User: The target is a DUF190 domain-containing protein: MHNKERNFIARNTAKSFFATIHIAGDYTQAKNLCRQWVMQGACVQISPCTYIYTGGAEEGMTVRLMQYPRFQRTEIEILEMARELGTYLAQELCQISFSIETPYNTTYYQAEGYDKRS

The starting design is a 65-residue minibinder: GIENIPLYDFKMDEADLERMLRRAQKQLRKYKGNGDEEAQPFVKMIEKKIAEFEDALVEVRRRNS

Where does it sit?

Advisor: Binder helix 1 lays Y8 and F10 against the target helix carrying N32, L33 and Q36. Helix 2 runs from target D26 to a loop patch around target C94, I96 and Y114. Helix 3 shares that patch and pairs its K49 with target E92. All structures and outcomes here are computed, so the rankings reflect predictions rather than measured affinity.

User: How does the binder fare with K11→N/R19→K?

Advisor: It scores far below the start. Binder K11 has no stable contact, while R19 forms a salt bridge with target D26. Lysine keeps that charge, but the candidate cannot be placed reliably, and the old contacts do not explain the drop.

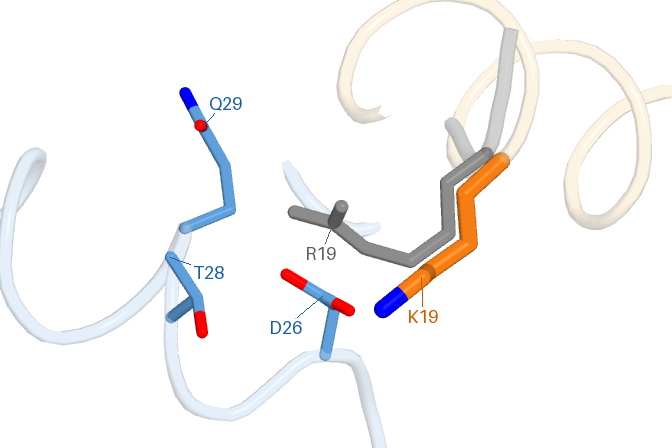
R19→K is overlaid on the earlier pose near target D26, T28 and Q29, with the old side chain gray, the new one orange and target residues blue. In every panel, a dashed line is a polar contact in that particular model; the text follows the consensus of the predictions, so the two can differ.

User: What about R19→K/M20→A/N34→W?

Advisor: This also lands far below the start, with no dependable pose. Binder M20 lies against target D26, Q29 and L93, whereas N34 has no regular partner. Alanine may give up useful packing, though that mutation is not isolated.

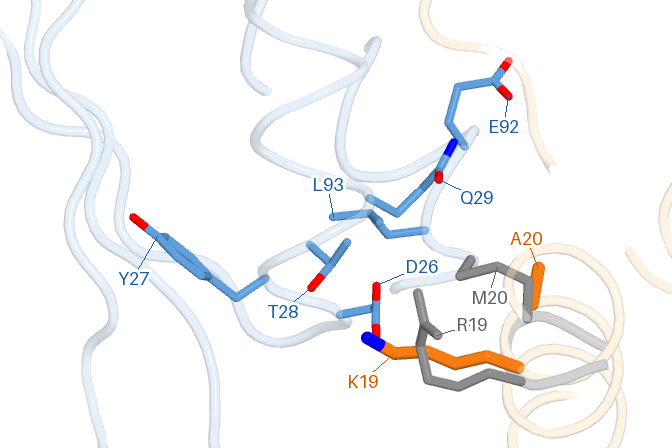
M20→A and R19→K are overlaid on the earlier pose near target D26, Q29 and L93.

User: And K11→N/M20→A?

Advisor: Again it scores far below the start, and its placement is uncertain. Binder R19 is intact this time, so keeping the arginine that pairs with target D26 is not enough to offset these mutations.

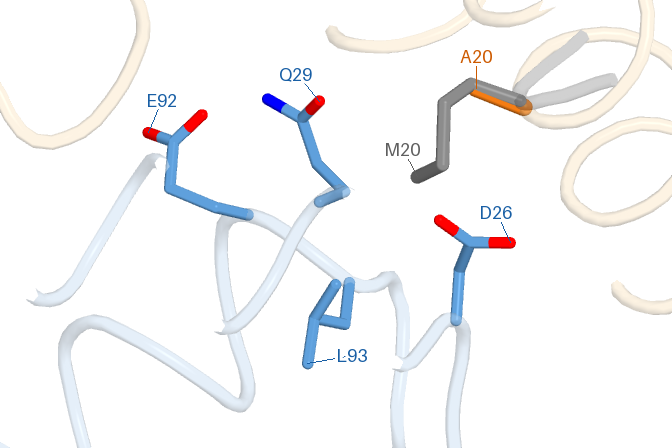
M20→A is overlaid on the earlier pose beside target D26, Q29, E92 and L93.

User: What does D9→M/R19→K/R23→Q do?

Advisor: It scores above the start and becomes the current lead. Binder K19 keeps the salt bridge to target D26. Q23 trades its own bridge for hydrogen bonds to the backbone of target D26 and L93, so one positive charge may suffice there. Binder M9 only grazes target E92, while Y8 gains a hydrogen bond to it and packing on target L33. Binder M12 and M20 lose some packing. All three mutations carry forward and share the credit.

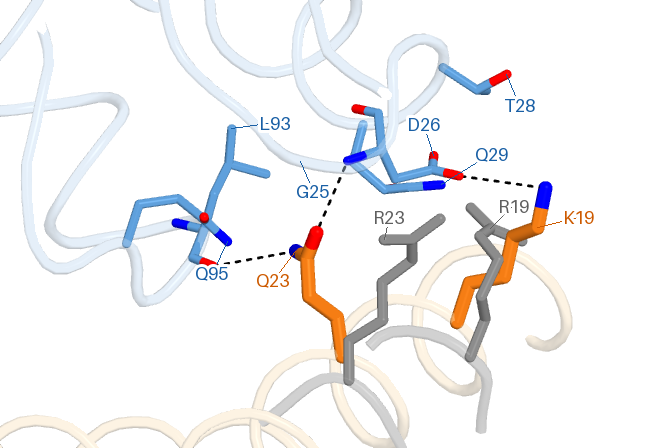
R23→Q and R19→K appear with target G25, D26 and L93.

User: How about Y8→R/N34→F/P41→D?

Advisor: That falls far below the current lead, without a trustworthy pose. Binder Y8 rests on target L33, Q36 and E92, while N34 and P41 hardly engage. Replacing the ring with a flexible, charged chain is a plausible cause.

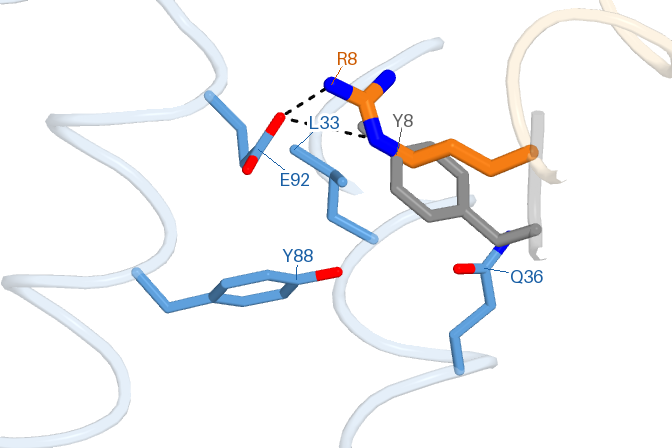
Y8→R appears with target L33, Q36, Y88 and E92.

User: What happens with Q27→K/K49→I?

Advisor: The candidate scores far below the lead and has no reliable placement. Binder Q27 hydrogen-bonds to the backbone of target C94, and K49 forms a salt bridge with target E92. Lysine cannot reproduce an amide's bonding pattern, and isoleucine has no charge, so either could hurt.

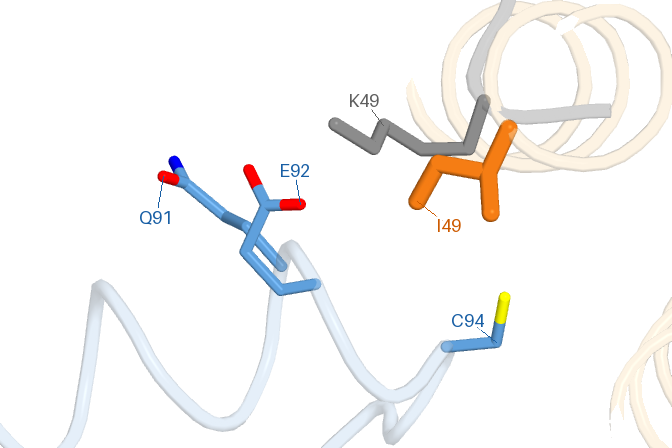
K49→I is shown beside target Q91, E92 and C94.

User: And Y31→Q/F53→H?

Advisor: It comes in far below the lead, its pose unresolved. Binder Y31 covers target I96 and Y114, while F53 just brushes target E92. Glutamine probably covers that nonpolar patch less well than a ring does.

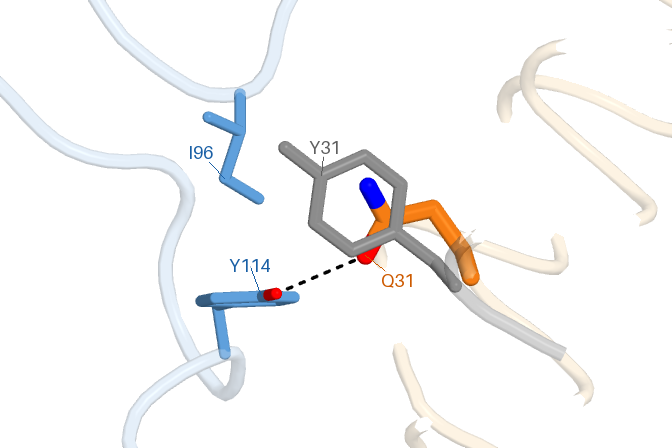
Y31→Q is shown against target I96 and Y114.

User: Where does Q23→M/D36→K rank?

Advisor: Far below the lead. Methionine's side chain cannot replace the hydrogen bonds from binder Q23 to the backbone of target D26 and L93. Binder D36 only skims target Y114, but its charge reversal may matter too, and there is no firm pose to consult.

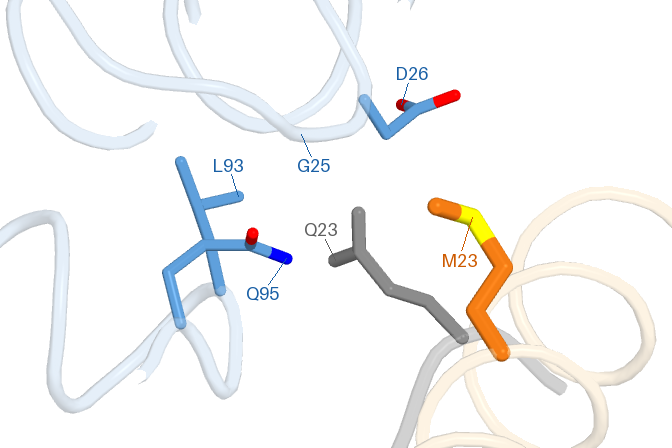
Q23→M appears among target G25, D26, L93 and Q95.

User: What about Y8→E/Y31→H/E38→R?

Advisor: This one scores below the lead. Binder E8 puts a negative charge near target E92, where tyrosine offers a hydrogen bond, so repulsion is likely. Binder H31 still reaches target I96 but loses target Y114, and R38 finds no lasting partner. Binder Q27 also loses its hydrogen bond to target C94.

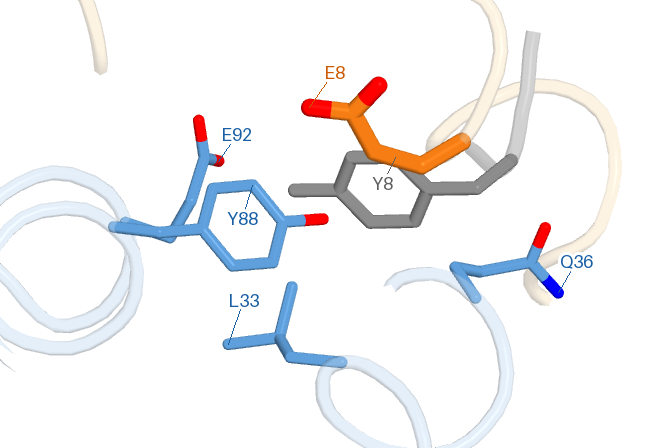
Y8→E is drawn with target L33, Q36, Y88 and E92.

User: How does D16→S/E38→S do?

Advisor: It scores far below the lead and cannot be positioned with confidence. Binder D16 hydrogen-bonds to target Q29, while E38 sits at the interface's edge. The shorter serine may miss that bond, and removing both negative charges could also contribute.

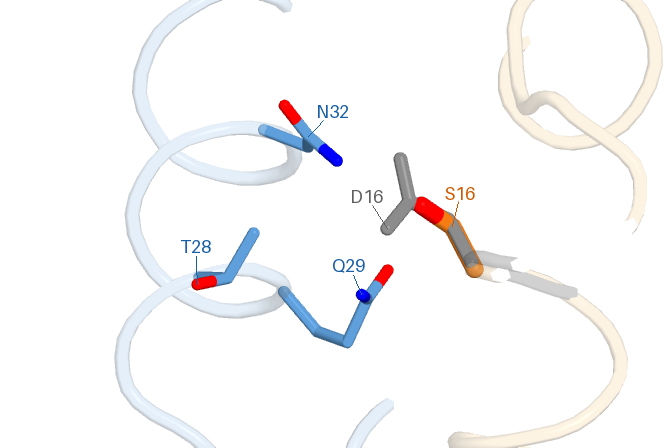
D16→S is overlaid on the earlier pose near target T28, Q29 and N32.

User: And Y31→L/I46→L?

Advisor: The pair ranks far below the lead, with no settled pose. Binder Y31 contacts target I96 and Y114, and I46 contacts target C94. Both replacements are hydrophobic, which suggests that shape or tyrosine's hydroxyl matters as well.

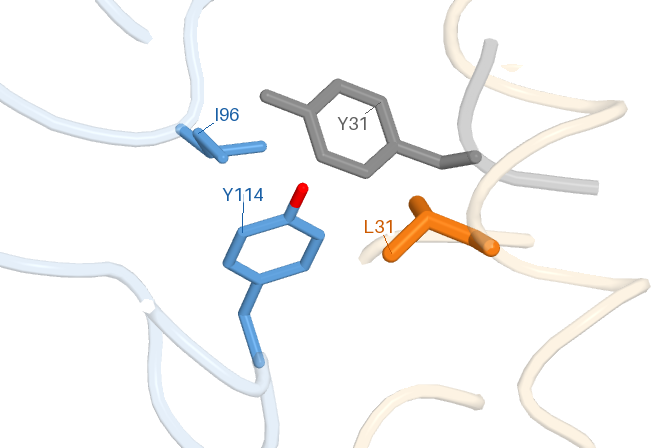
Y31→L is drawn beside target I96 and Y114.

User: What comes of M20→A/N34→W?

Advisor: It scores above the current lead and replaces it. Binder W34 lays its broad ring on target I96 and Y114, where asparagine has no steady contact. A20 sits against target D26, giving up methionine's contacts with target Q29, L33 and E92. Binder Y8 shifts its packing toward target Q29 and N32 and hydrogen-bonds to the former.

This candidate differs from the second only by D9→M/R23→Q, so the pair's value appears to depend on the surrounding sequence.

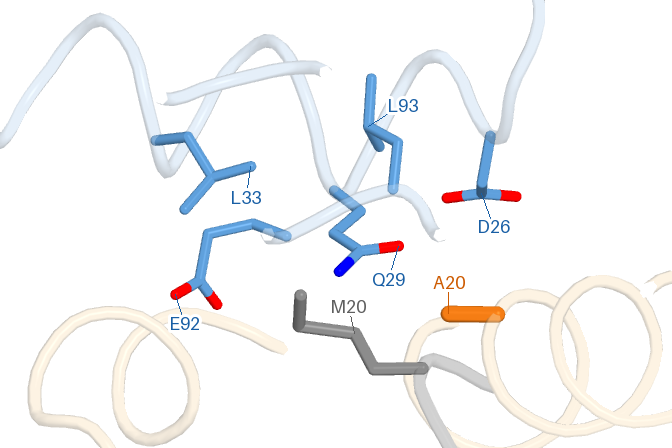
M20→A appears with target D26, Q29, L33 and E92.

User: How about M12→Q/Y31→N?

Advisor: That drops far below the new lead, and its pose is uncertain. In the lead, binder M12 touches target Q29 and Y31 touches target I96. Polar amides may be poor substitutes for those packing surfaces.

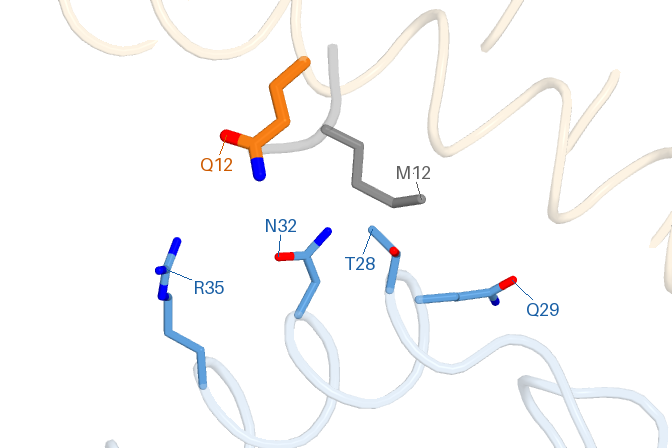
M12→Q is shown near target T28, Q29, N32 and R35.

User: What does D16→Q/Q23→F/W34→L give?

Advisor: It scores about level with the lead, which stays. Binder Q16 keeps aspartate's contact with target T28. F23 settles on target G25, which glutamine now only grazes, while L34 loses tryptophan's contacts with target I96 and Y114. A gain and a loss may be cancelling.

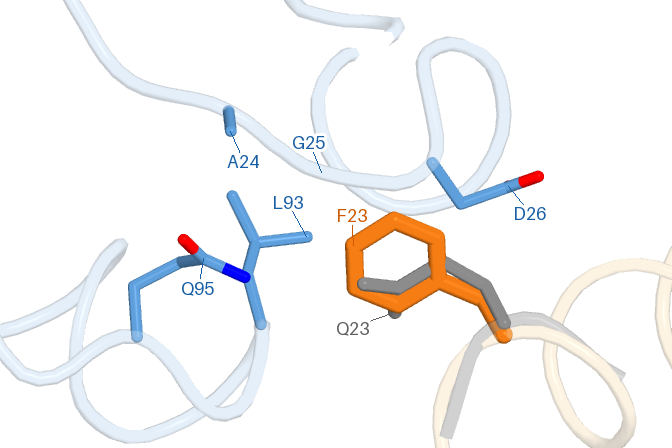
Q23→F is drawn with target G25, D26 and L93.

User: And K11→E/E38→G/F42→I?

Advisor: The result is far below the lead. Binder E11 stays peripheral, and G38 removes a like charge near target D115, though glycine can loosen a helix. I42 keeps target I96 and Y114, swaps target A111 for C94, and adds a backbone hydrogen bond to target Y114. Elsewhere, binder Y8 loses its backbone hydrogen bond to target Q36, and A20 leaves target D26. These mixed changes do not clearly explain so large a drop.

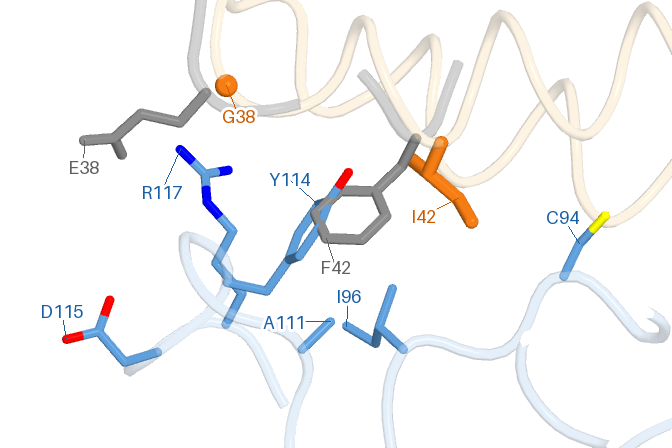
F42→I and E38→G appear with target I96, A111, Y114 and D115.

User: What about A24→K/M45→L/F53→L?

Advisor: It scores far below the lead, with no credible placement. Binder A24 and M45 lightly touch target C94 and Q91 respectively, and F53 rests on target Q29. Lysine may crowd alanine's small space, or the lost ring may matter.

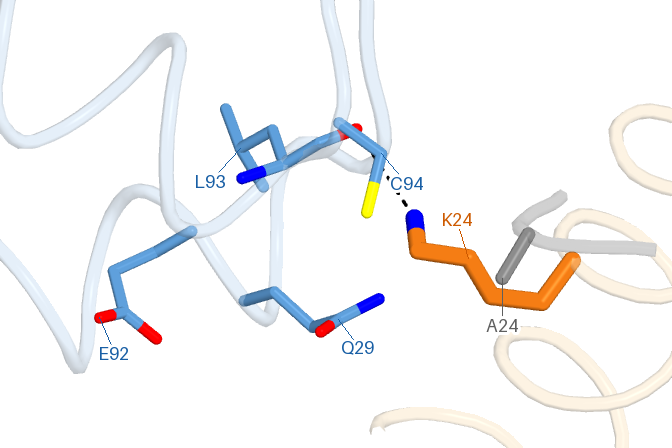
A24→K is shown near target E92, L93 and C94.

User: How does Q23→H/I46→A fare?

Advisor: Scoring above the current lead, it takes over with both mutations. Binder H23 lies against target G25 and D26, firming up glutamine's glancing contacts. A46 largely withdraws from target C94, while binder M45 gains packing there and Y31 hydrogen-bonds to that residue's backbone. Binder E38 also meets target Y114. Alanine may make room for its neighbors, but neither mutation is tested alone.

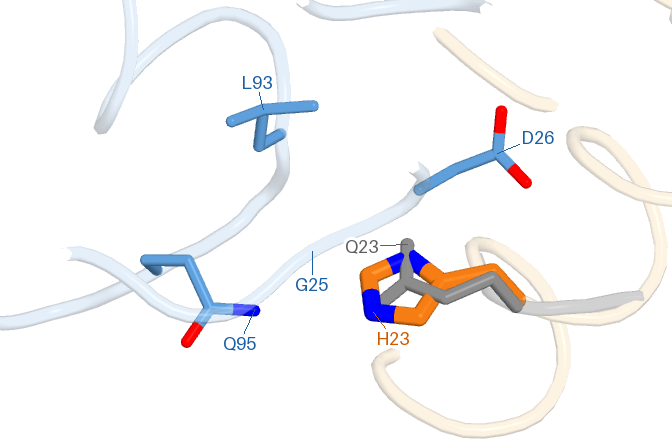
Q23→H appears beside target G25, D26, L93 and Q95.

User: And Y8→R/E38→F/A39→L?

Advisor: This falls far below the lead and lacks a dependable pose. Binder Y8 now hydrogen-bonds to target Q29 and E92 while lying along the target helix, an arrangement arginine is unlikely to copy. Extra bulk at binder positions 38 and 39, beside target Y114, could also interfere.

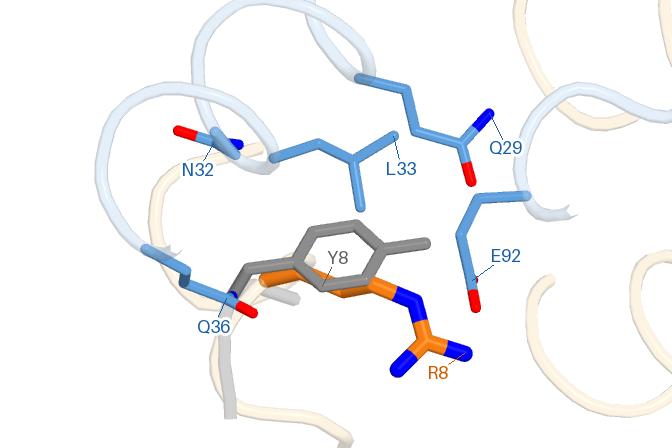
Y8→R is drawn among target Q29, N32, L33, Q36 and E92.

User: What happens with Y8→F/F42→I?

Advisor: It scores far below the lead. Binder F8 still contacts target Q29, N32 and L33, but lacks the hydroxyl for bonding to target Q29 and E92, and loses target Q36 too. I42 trades target I96 and A111 for C94 and Q95, and binder M12, E38 and M45 each lose packing. The hydroxyl may matter, but F42→I appears in another large drop, so the cause stays open.

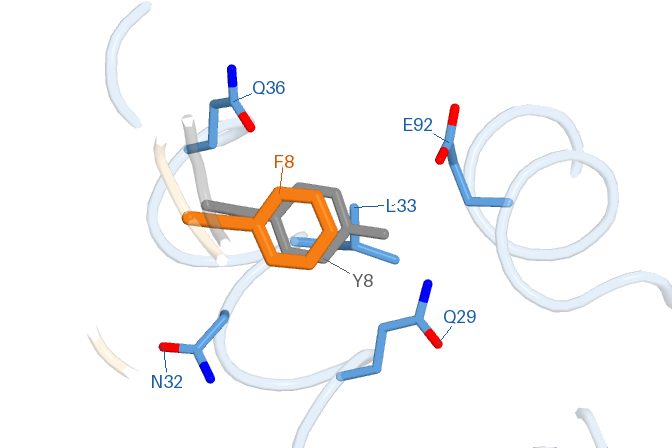
Y8→F is shown among target Q29, N32, L33, Q36 and E92.

User: Which design ranks highest overall?

Advisor: The Q23→H/I46→A candidate, which scores far above the start and has a confidently predicted interface. Relative to the start, it carries D9→M/R19→K/M20→A/R23→H/N34→W/I46→A.

Its sequence is: GIENIPLYMFKMDEADLEKALRHAQKQLRKYKGWGDEEAQPFVKMAEKKIAEFEDALVEVRRRNS

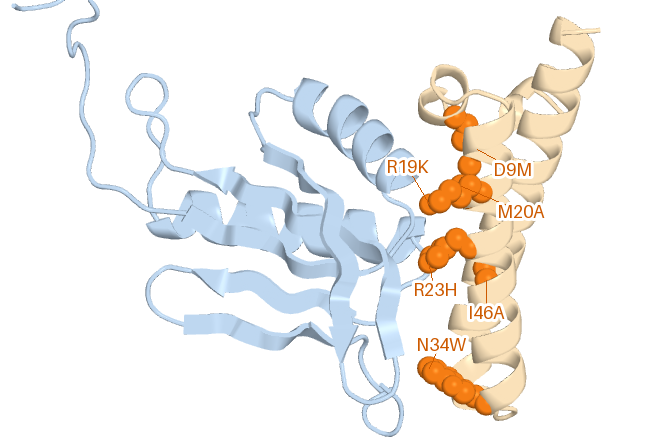
The final complex shows the target pale blue and the binder pale orange, with side chains that differ from the start as orange spheres.

User: What does this target want from a binder?

Advisor: The predictions favor aromatic side chains at both ends of the site. Binder Y8 combines packing along the target helix with hydrogen bonds to target Q29 and E92, while binder Y31, W34 and F42 cover the patch around target I96 and Y114.

Between them, they favor positive charges at binder 19, facing target D26 and E59, and at binder 49, facing target E92. Glutamine at binder 27 suits the backbone of target C94, and histidine at binder 23 fits against target G25 and D26. Alanine suits binder 20 and 46 in the final sequence, though M20→A scores poorly in earlier combinations.

They disfavor candidates that put a charge at binder 8, replace binder Y31 or F42, place lysine at binder 24, or remove binder Q27 and K49 together. Every candidate combines mutations, so each of these preferences remains an inference.